Engineer: The site on this bacterial thioesterase domain-containing protein mixes greasy side chains with charged ones, across helices and a strand. How does a nanobody cover the hydrophobic parts without leaving polar groups stranded?

The target is: MDFEAEIEIEIPFYDVDLAGIVWHGNYVKYFEVARCVLLDKLNYNYIDMKESGFFWPVIDIRLRYVNPAKFKQKISVRAAIKEWENRLKINYLIVDTETGNRLIRGYSVQVAVDIMSGEMLFASPPILFEKLGLKAP

The starting nanobody is: QLQLVESGGGLVQAGGSMRLSCAASRNILYMFVGWHRQAPGKQRELVAKILLTVITYADSVKGRFTISRDNTKNTVYLQMNSLKVEDTAVYYCAALDVLRGARYWGQGTQVTVSS

The two are predicted to dock like this:
């Protein structure tokens, strides 16, 4: 099963600091854009999630900064779902599009929260398995 | 708030071409922007959408329609070639702000393909 997506970003001027390298917090934004493309491909984007009755807050995120990205650099951001049964864990890899050199890697973890009750679910709701094309437990 | 204004619709003969434009009132860099259409008596369906380098087409238009965008003008284009009578519909520009989870619709433009 192909639970991944990839986007290309050309680093804009407003994402870099005075040294001309991407401010470290903007990589979280790049992860999120790639994640949203992945979820849209699965027909389970943020609007779909809300319509299904769940919020999916990020409860954990990790970034490892291997090499900085620079103004106008073209980067590839890949997102892949690695866990879904009790939490939604997504791995990320950012590389230079031209060279393939690693820039940043990391992951995010989301859990389902029932919108009506506010309850954080121990098991992911059946709708997530349906959108992944998997059998719900 | 985001406003979307479609232009370029009208009447065209089958086999012809037409280009639709959707102008956005602000930056659309991190939004899916594209086109849905609704024929009489049918449900609204996705035609094409674009976010960064990611493009999606409905199967019924692949190879005939091309979506593109100009971020400096906050505008998305739909080039429609080899038009068929079944392409007749109201075409709505739509945007999905993927970071905010908000969806926006234009008022629509009529495309009529005559045989």
């Amino acid at each position: 099963m192909d639970f991944e997506a990839e986007i290309e970003i050309e680093i804009p001027f407003y994402d870099v600091d005075l040294a001309g390298i991407v401010w470290h917090g903007n990589y979280v934004k790049y992860f999120e854009v790639a994640r949203c493309v992945l979820l849209d491909k699965l027909n389970y984007n943020y609007i779909d999630m809300k319509e299904s009755g769940f919020f999916w807050p990020v409860i954990d995120i990790r970034l490892r900064y291997v090499n900085p990205a620079k103004f106008k650099q073209k980067i590839s951001v890949r997102a892949a779902i690695k866990e879904w049964e009790n939490r939604l864990k997504i791995n990320y890899l950012i590389v230079d599009t031209e060279t393939g050199n690693r820039l940043i890697r990391g992951y995010s973890v989301q859990v389902a929260v029932d919108i009506m009750s506010g309850e954080m679910l121990f098991a992911s709701p059946p709708i997530l398995f349906e959108k992944l094309g998997l059998k719900a437990p | 708030q985001l406003q979307l204004v479609e232009s370029g619709g009208g009447l065209v003969q089958a086999g012809g071409s037409m280009r639709l434009s959707c102008a956005a009132s602000r930056n659309i860099l991190y939004m899916f922007v594209g086109w849905h259409r609704q024929a009489p008596g049918k449900q609204r369906e996705l035609v094409a959408k674009i976010l960064l380098t990611v493009i999606t087409y409905a199967d019924s238009v692949k190879g005939r329609f091309t979506i593109s965008r100009d971020n400096t003008k906050n505008t998305v284009y739909l080039q429609m070639n080899s038009l068929k009578v079944e392409d007749t519909a109201v075409y709505y520009c739509a945007a999905l702000d993927v970071l905010r989870g908000a969806r926006y619709w234009g008022q629509g433009t009529q495309v009529t393909v005559s045989s």

Analyst: We can compare variants, bearing in mind that both the structures and the binding changes are computed, not measured. Numbering runs sequentially along each chain, without an antibody scheme.

Engineer: The start is our working design. Its CDR2 residue Leu52 rests against target Ile7. How does Leu52Asp bind by comparison?

Analyst: More weakly, the model predicts, so Leu52 stays. No reliable pose emerges, but a carboxylate is probably a poor neighbour for a hydrophobic isoleucine.

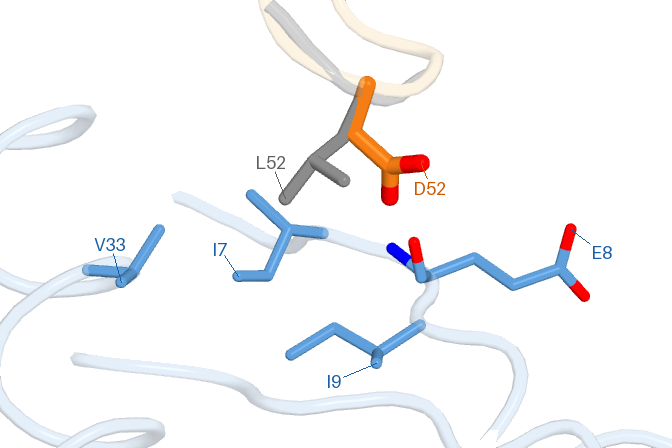
Leu52Asp laid onto the earlier pose, with the old side chain gray, the new one orange, and target Ile7, Glu8, Ile9 and Val33 blue. Each close-up shows one of several predicted models, with close polar atoms joined by dashes; the description keeps to bonds found in a majority of the models.

Engineer: Binder Lys49, also in CDR2, forms a salt bridge with target Asp40. Which way does Lys49His move binding?

Analyst: Downward, in the prediction. The variant's placement is uncertain, but histidine is shorter and mostly uncharged, so it probably cannot maintain the bridge.

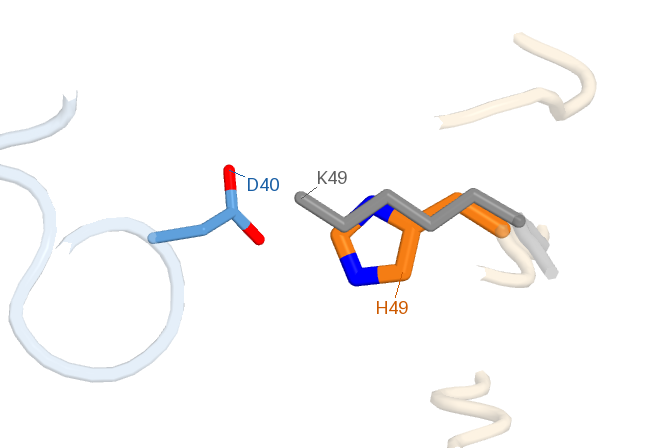
Lys49His laid onto the earlier pose, beside target Asp40.

Engineer: Ile55 in CDR2 has no consistent contact with the target. Is Ile55Thr a stronger binder?

Analyst: No, it is predicted to be weaker, and it has no dependable pose. The contacts do not explain this loss.

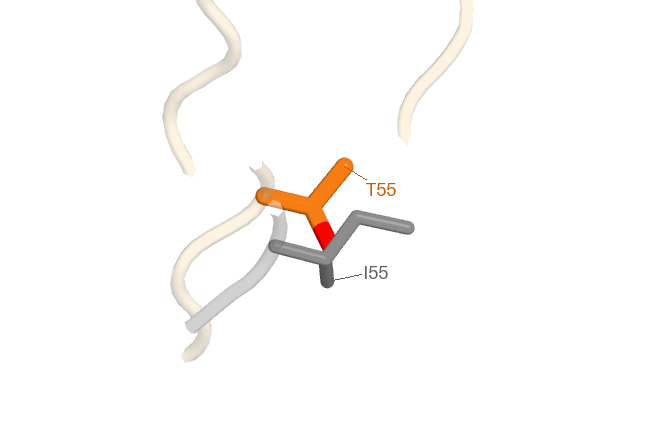
Ile55Thr, with no target residue near enough to draw.

Engineer: Thr53 in CDR2 lies against target Glu8 and hydrogen-bonds to its backbone. Is Thr53Asn an improvement?

Analyst: Yes, a large predicted improvement, and it enters the working design. Asn53 keeps those interactions and also meets target Ile7. Its longer reach may fit the strand better while still satisfying the backbone.

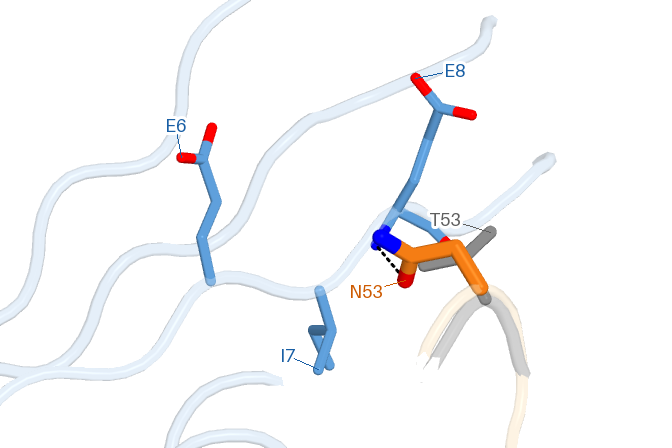
Thr53Asn with target Glu6, Ile7 and Glu8.

Engineer: Lys49Asn replaces the binder's salt-bridge partner for target Asp40. Does it enhance affinity, reduce it or leave it alone?

Analyst: It sharply reduces predicted affinity, leaving no trustworthy pose. A short, neutral amide presumably supplies neither the reach nor the charge of lysine.

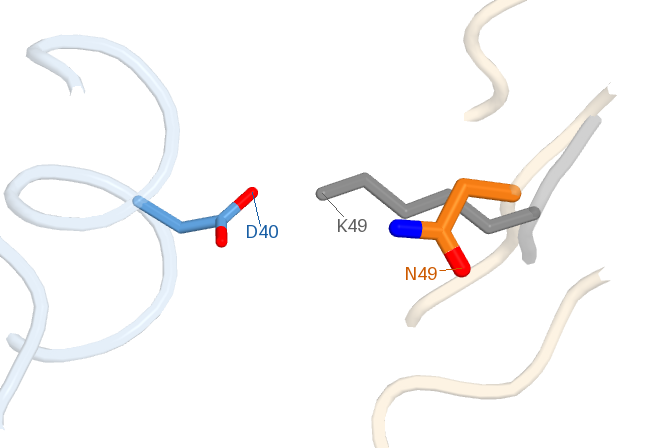
Lys49Asn overlaid on the earlier pose, with target Asp40.

Engineer: Phe32 in CDR1 sits against target Val37 and Asp40. How does Phe32Tyr compare with the working design?

Analyst: It is expected to bind about equally, so Phe32 stays. Tyr32 still meets Asp40 but loses Val37, and binder Arg103 loses its contact with target Ile47. The hydroxyl seems tolerated without offering a net benefit.

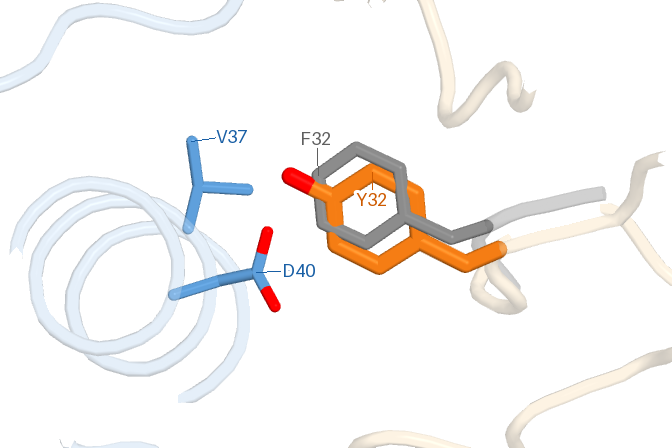
Phe32Tyr with target Val37 and Asp40.

Engineer: Binder Tyr30, in CDR1, hydrogen-bonds to target Asp15 and leans on target Lys29 and Val33. In which direction does Tyr30Phe shift binding?

Analyst: Neither way appreciably, as modelled, and tyrosine is retained. Phe30 gives up the hydrogen bond but contacts Ile9, Lys29, Val33 and the target's own Tyr30. That suggests the ring does most of the work, or that extra packing offsets the lost bond.

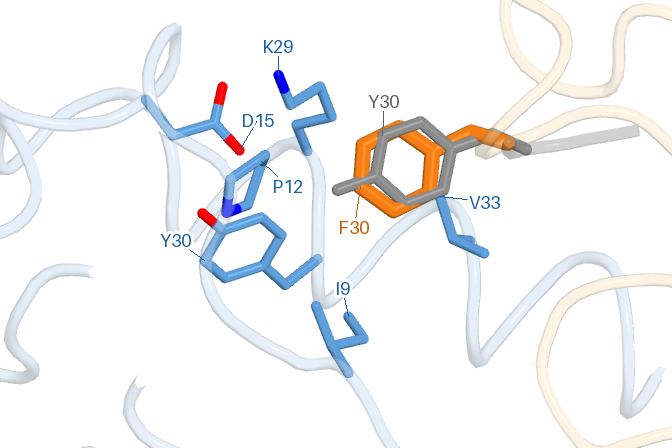
Tyr30Phe among target Ile9, Pro12, Asp15, Lys29, Tyr30 and Val33.

Engineer: Leu29 in CDR1 only grazes target Pro12. Does Leu29Ile make a stronger binder?

Analyst: No, a roughly equivalent one by prediction, so it is not carried forward. Ile29 brushes target Tyr14 instead. Reshaping a loosely engaged aliphatic side chain apparently changes little.

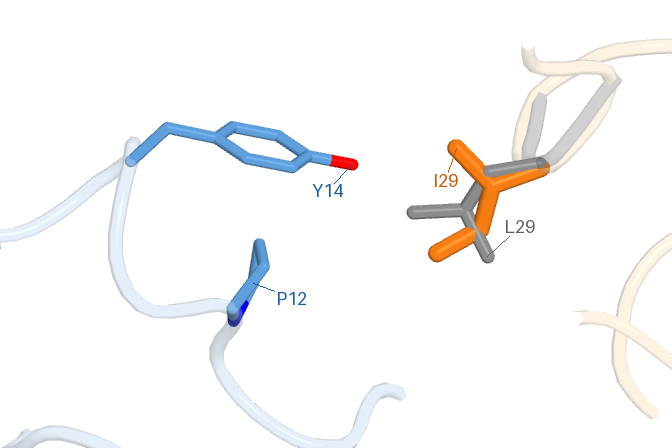
Leu29Ile with target Pro12 and Tyr14.

Engineer: Lys49Pro puts proline where the binder pairs with target Asp40. Does that improve binding?

Analyst: No, it is a large predicted regression, with no settled pose. Like histidine and asparagine, proline probably forfeits the salt bridge, and it may also distort the backbone.

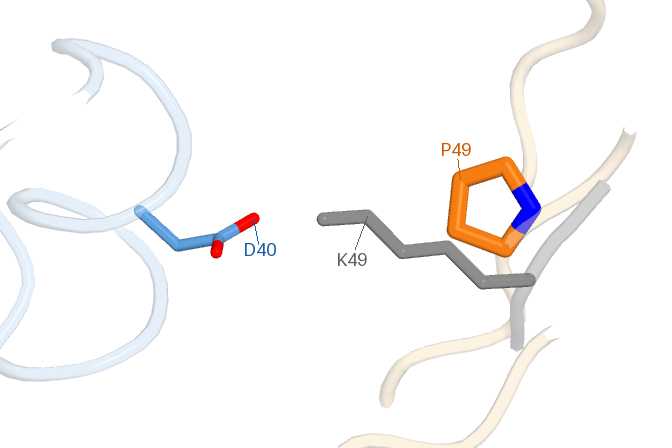
Lys49Pro laid onto the earlier pose, near target Asp40.

Engineer: Leu51 in CDR2 contacts Val37 on a target helix. How would you categorise Leu51Tyr?

Analyst: As strongly affinity-reducing in the model. Its contacts cannot be assigned with confidence, but a bulky, polar-tipped ring may not fit the space leucine occupies.

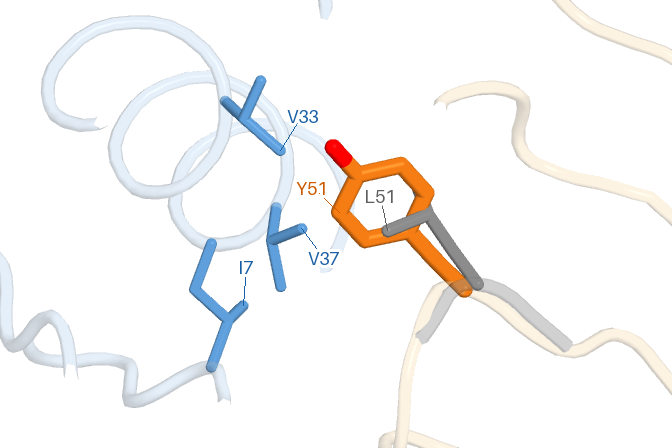
Leu51Tyr overlaid on the earlier pose, with target Ile7, Val33 and Val37.

Engineer: Binder Asn53 touches target Ile7 and Glu8 and bonds to the Glu8 backbone. How does Asn53Gly compare?

Analyst: It is predicted to bind far more weakly, and its pose is unresolved. Removing the side chain probably sacrifices the fit against the strand and may loosen the loop. The working design still carries only Thr53Asn.

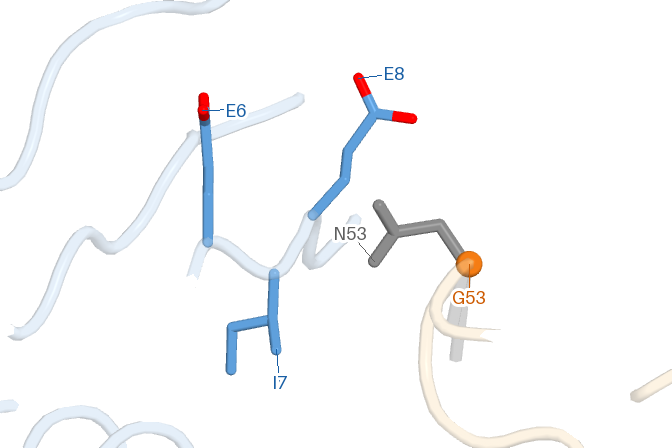
Asn53Gly with target Glu6, Ile7 and Glu8.

Engineer: Gly101 in CDR3 makes only glancing contact with target Tyr46 and Ile47. Which way does binding go with Gly101Arg?

Analyst: Upward, the model says, and the mutation joins the working design. Arg101 forms a salt bridge with target Glu32 and lies against Tyr46, while binder Val98 gains contact with target Val33. These gains apparently outweigh any repulsion from nearby target Arg35.

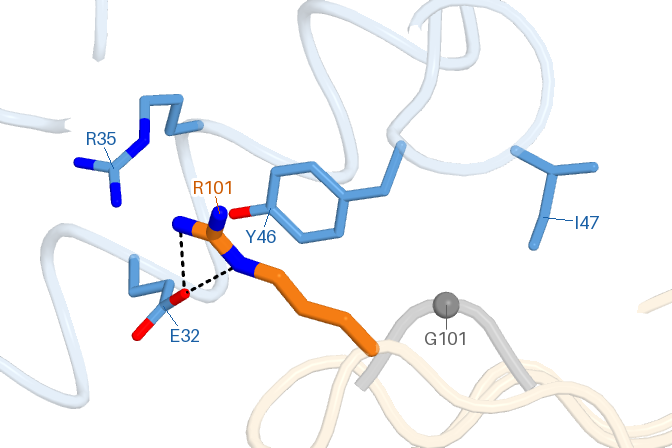
Gly101Arg with target Glu32, Arg35, Tyr46 and Ile47.

Engineer: Arg101Leu replaces that arginine, next to target Glu32, Arg35 and Tyr46. Is this design a stronger binder?

Analyst: No, its computed binding is weaker, so Arg101 stays. Leu101 keeps the Tyr46 contact and avoids the like charge, and binder Asn27 gains a hydrogen bond to target Tyr14. But the Glu32 bridge is gone, which suggests that arginine's charge contributes beyond its bulk.

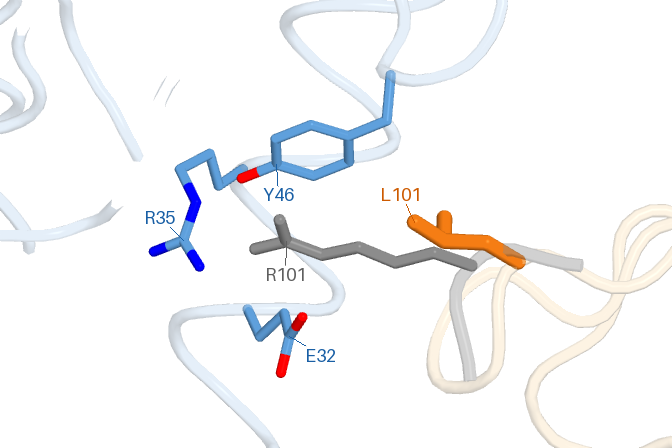
Arg101Leu with target Glu32, Arg35 and Tyr46.

Engineer: In the working design, binder Leu29 skims target Pro12 and Tyr14. Is Leu29Tyr an improvement?

Analyst: Yes, a predicted improvement, and it is carried forward. Tyr29 settles against Pro12 and hydrogen-bonds to the backbone of target Glu10. Binder Asn27 also gains a bond to target Tyr14, and binder Tyr30 adds contacts with target Ile9 and Tyr30. Tyrosine's reach and hydroxyl, which leucine and isoleucine lack, may seat CDR1 more snugly.

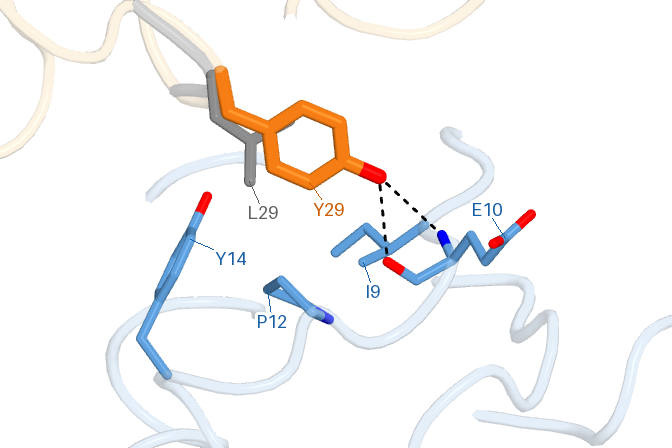
Leu29Tyr with target Ile9, Glu10, Pro12 and Tyr14.

Engineer: Binder Tyr30 now nestles among target Ile9, Lys29, Tyr30 and Val33, still bonded to Asp15. Is Tyr30Arg affinity-enhancing, reducing or neutral?

Analyst: Strongly reducing, by prediction, with no reliable pose. Although Asp15 offers an opposite charge, arginine probably suits this largely hydrophobic patch beside Lys29 much less well than either aromatic ring.

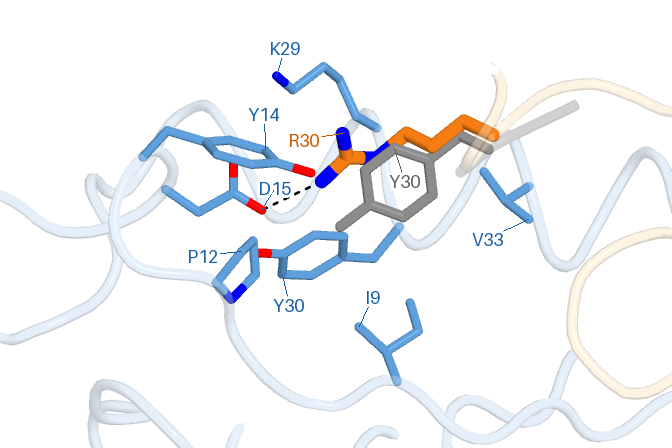
Tyr30Arg among target Ile9, Pro12, Tyr14, Asp15, Lys29, Tyr30 and Val33.

Engineer: Which design ranks highest overall?

Analyst: Leu29Tyr+Thr53Asn+Gly101Arg, which is predicted to bind far better than the start and has a confidently modelled interface.

Its sequence is: QLQLVESGGGLVQAGGSMRLSCAASRNIYYMFVGWHRQAPGKQRELVAKILLNVITYADSVKGRFTISRDNTKNTVYLQMNSLKVEDTAVYYCAALDVLRRARYWGQGTQVTVSS

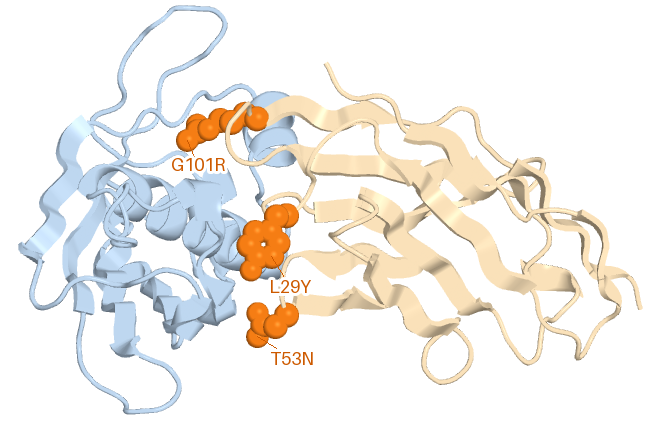
The whole final complex, target pale blue and binder pale orange, with the side chains from Leu29Tyr+Thr53Asn+Gly101Arg as orange spheres.

Engineer: So what does this target want from a binder?

Analyst: The predictions favor hydrophobic cover for target Ile7, Ile9, Val33, Cys36 and Val37. The binder supplies it through aromatic rings at 30 and 32, either tyrosine or phenylalanine, and leucines at 51 and 52. Binder Val54, Leu96, Val98 and Leu99 add further packing, though no mutation tests them.

Around that patch, they favor long positive side chains, Lys49 for target Asp40 and Arg101 for target Glu32. They also favor side chains that both pack and hydrogen-bond to the target's strand backbone, Asn53 at Glu8 and Tyr29 at Glu10.

On the binder, they argue against aspartate at 52, arginine at 30, a bulky tyrosine at 51, glycine at 53, and losing the positive charge at 49 or 101. Isoleucine is also preferred over threonine at 55, even without a steady target contact.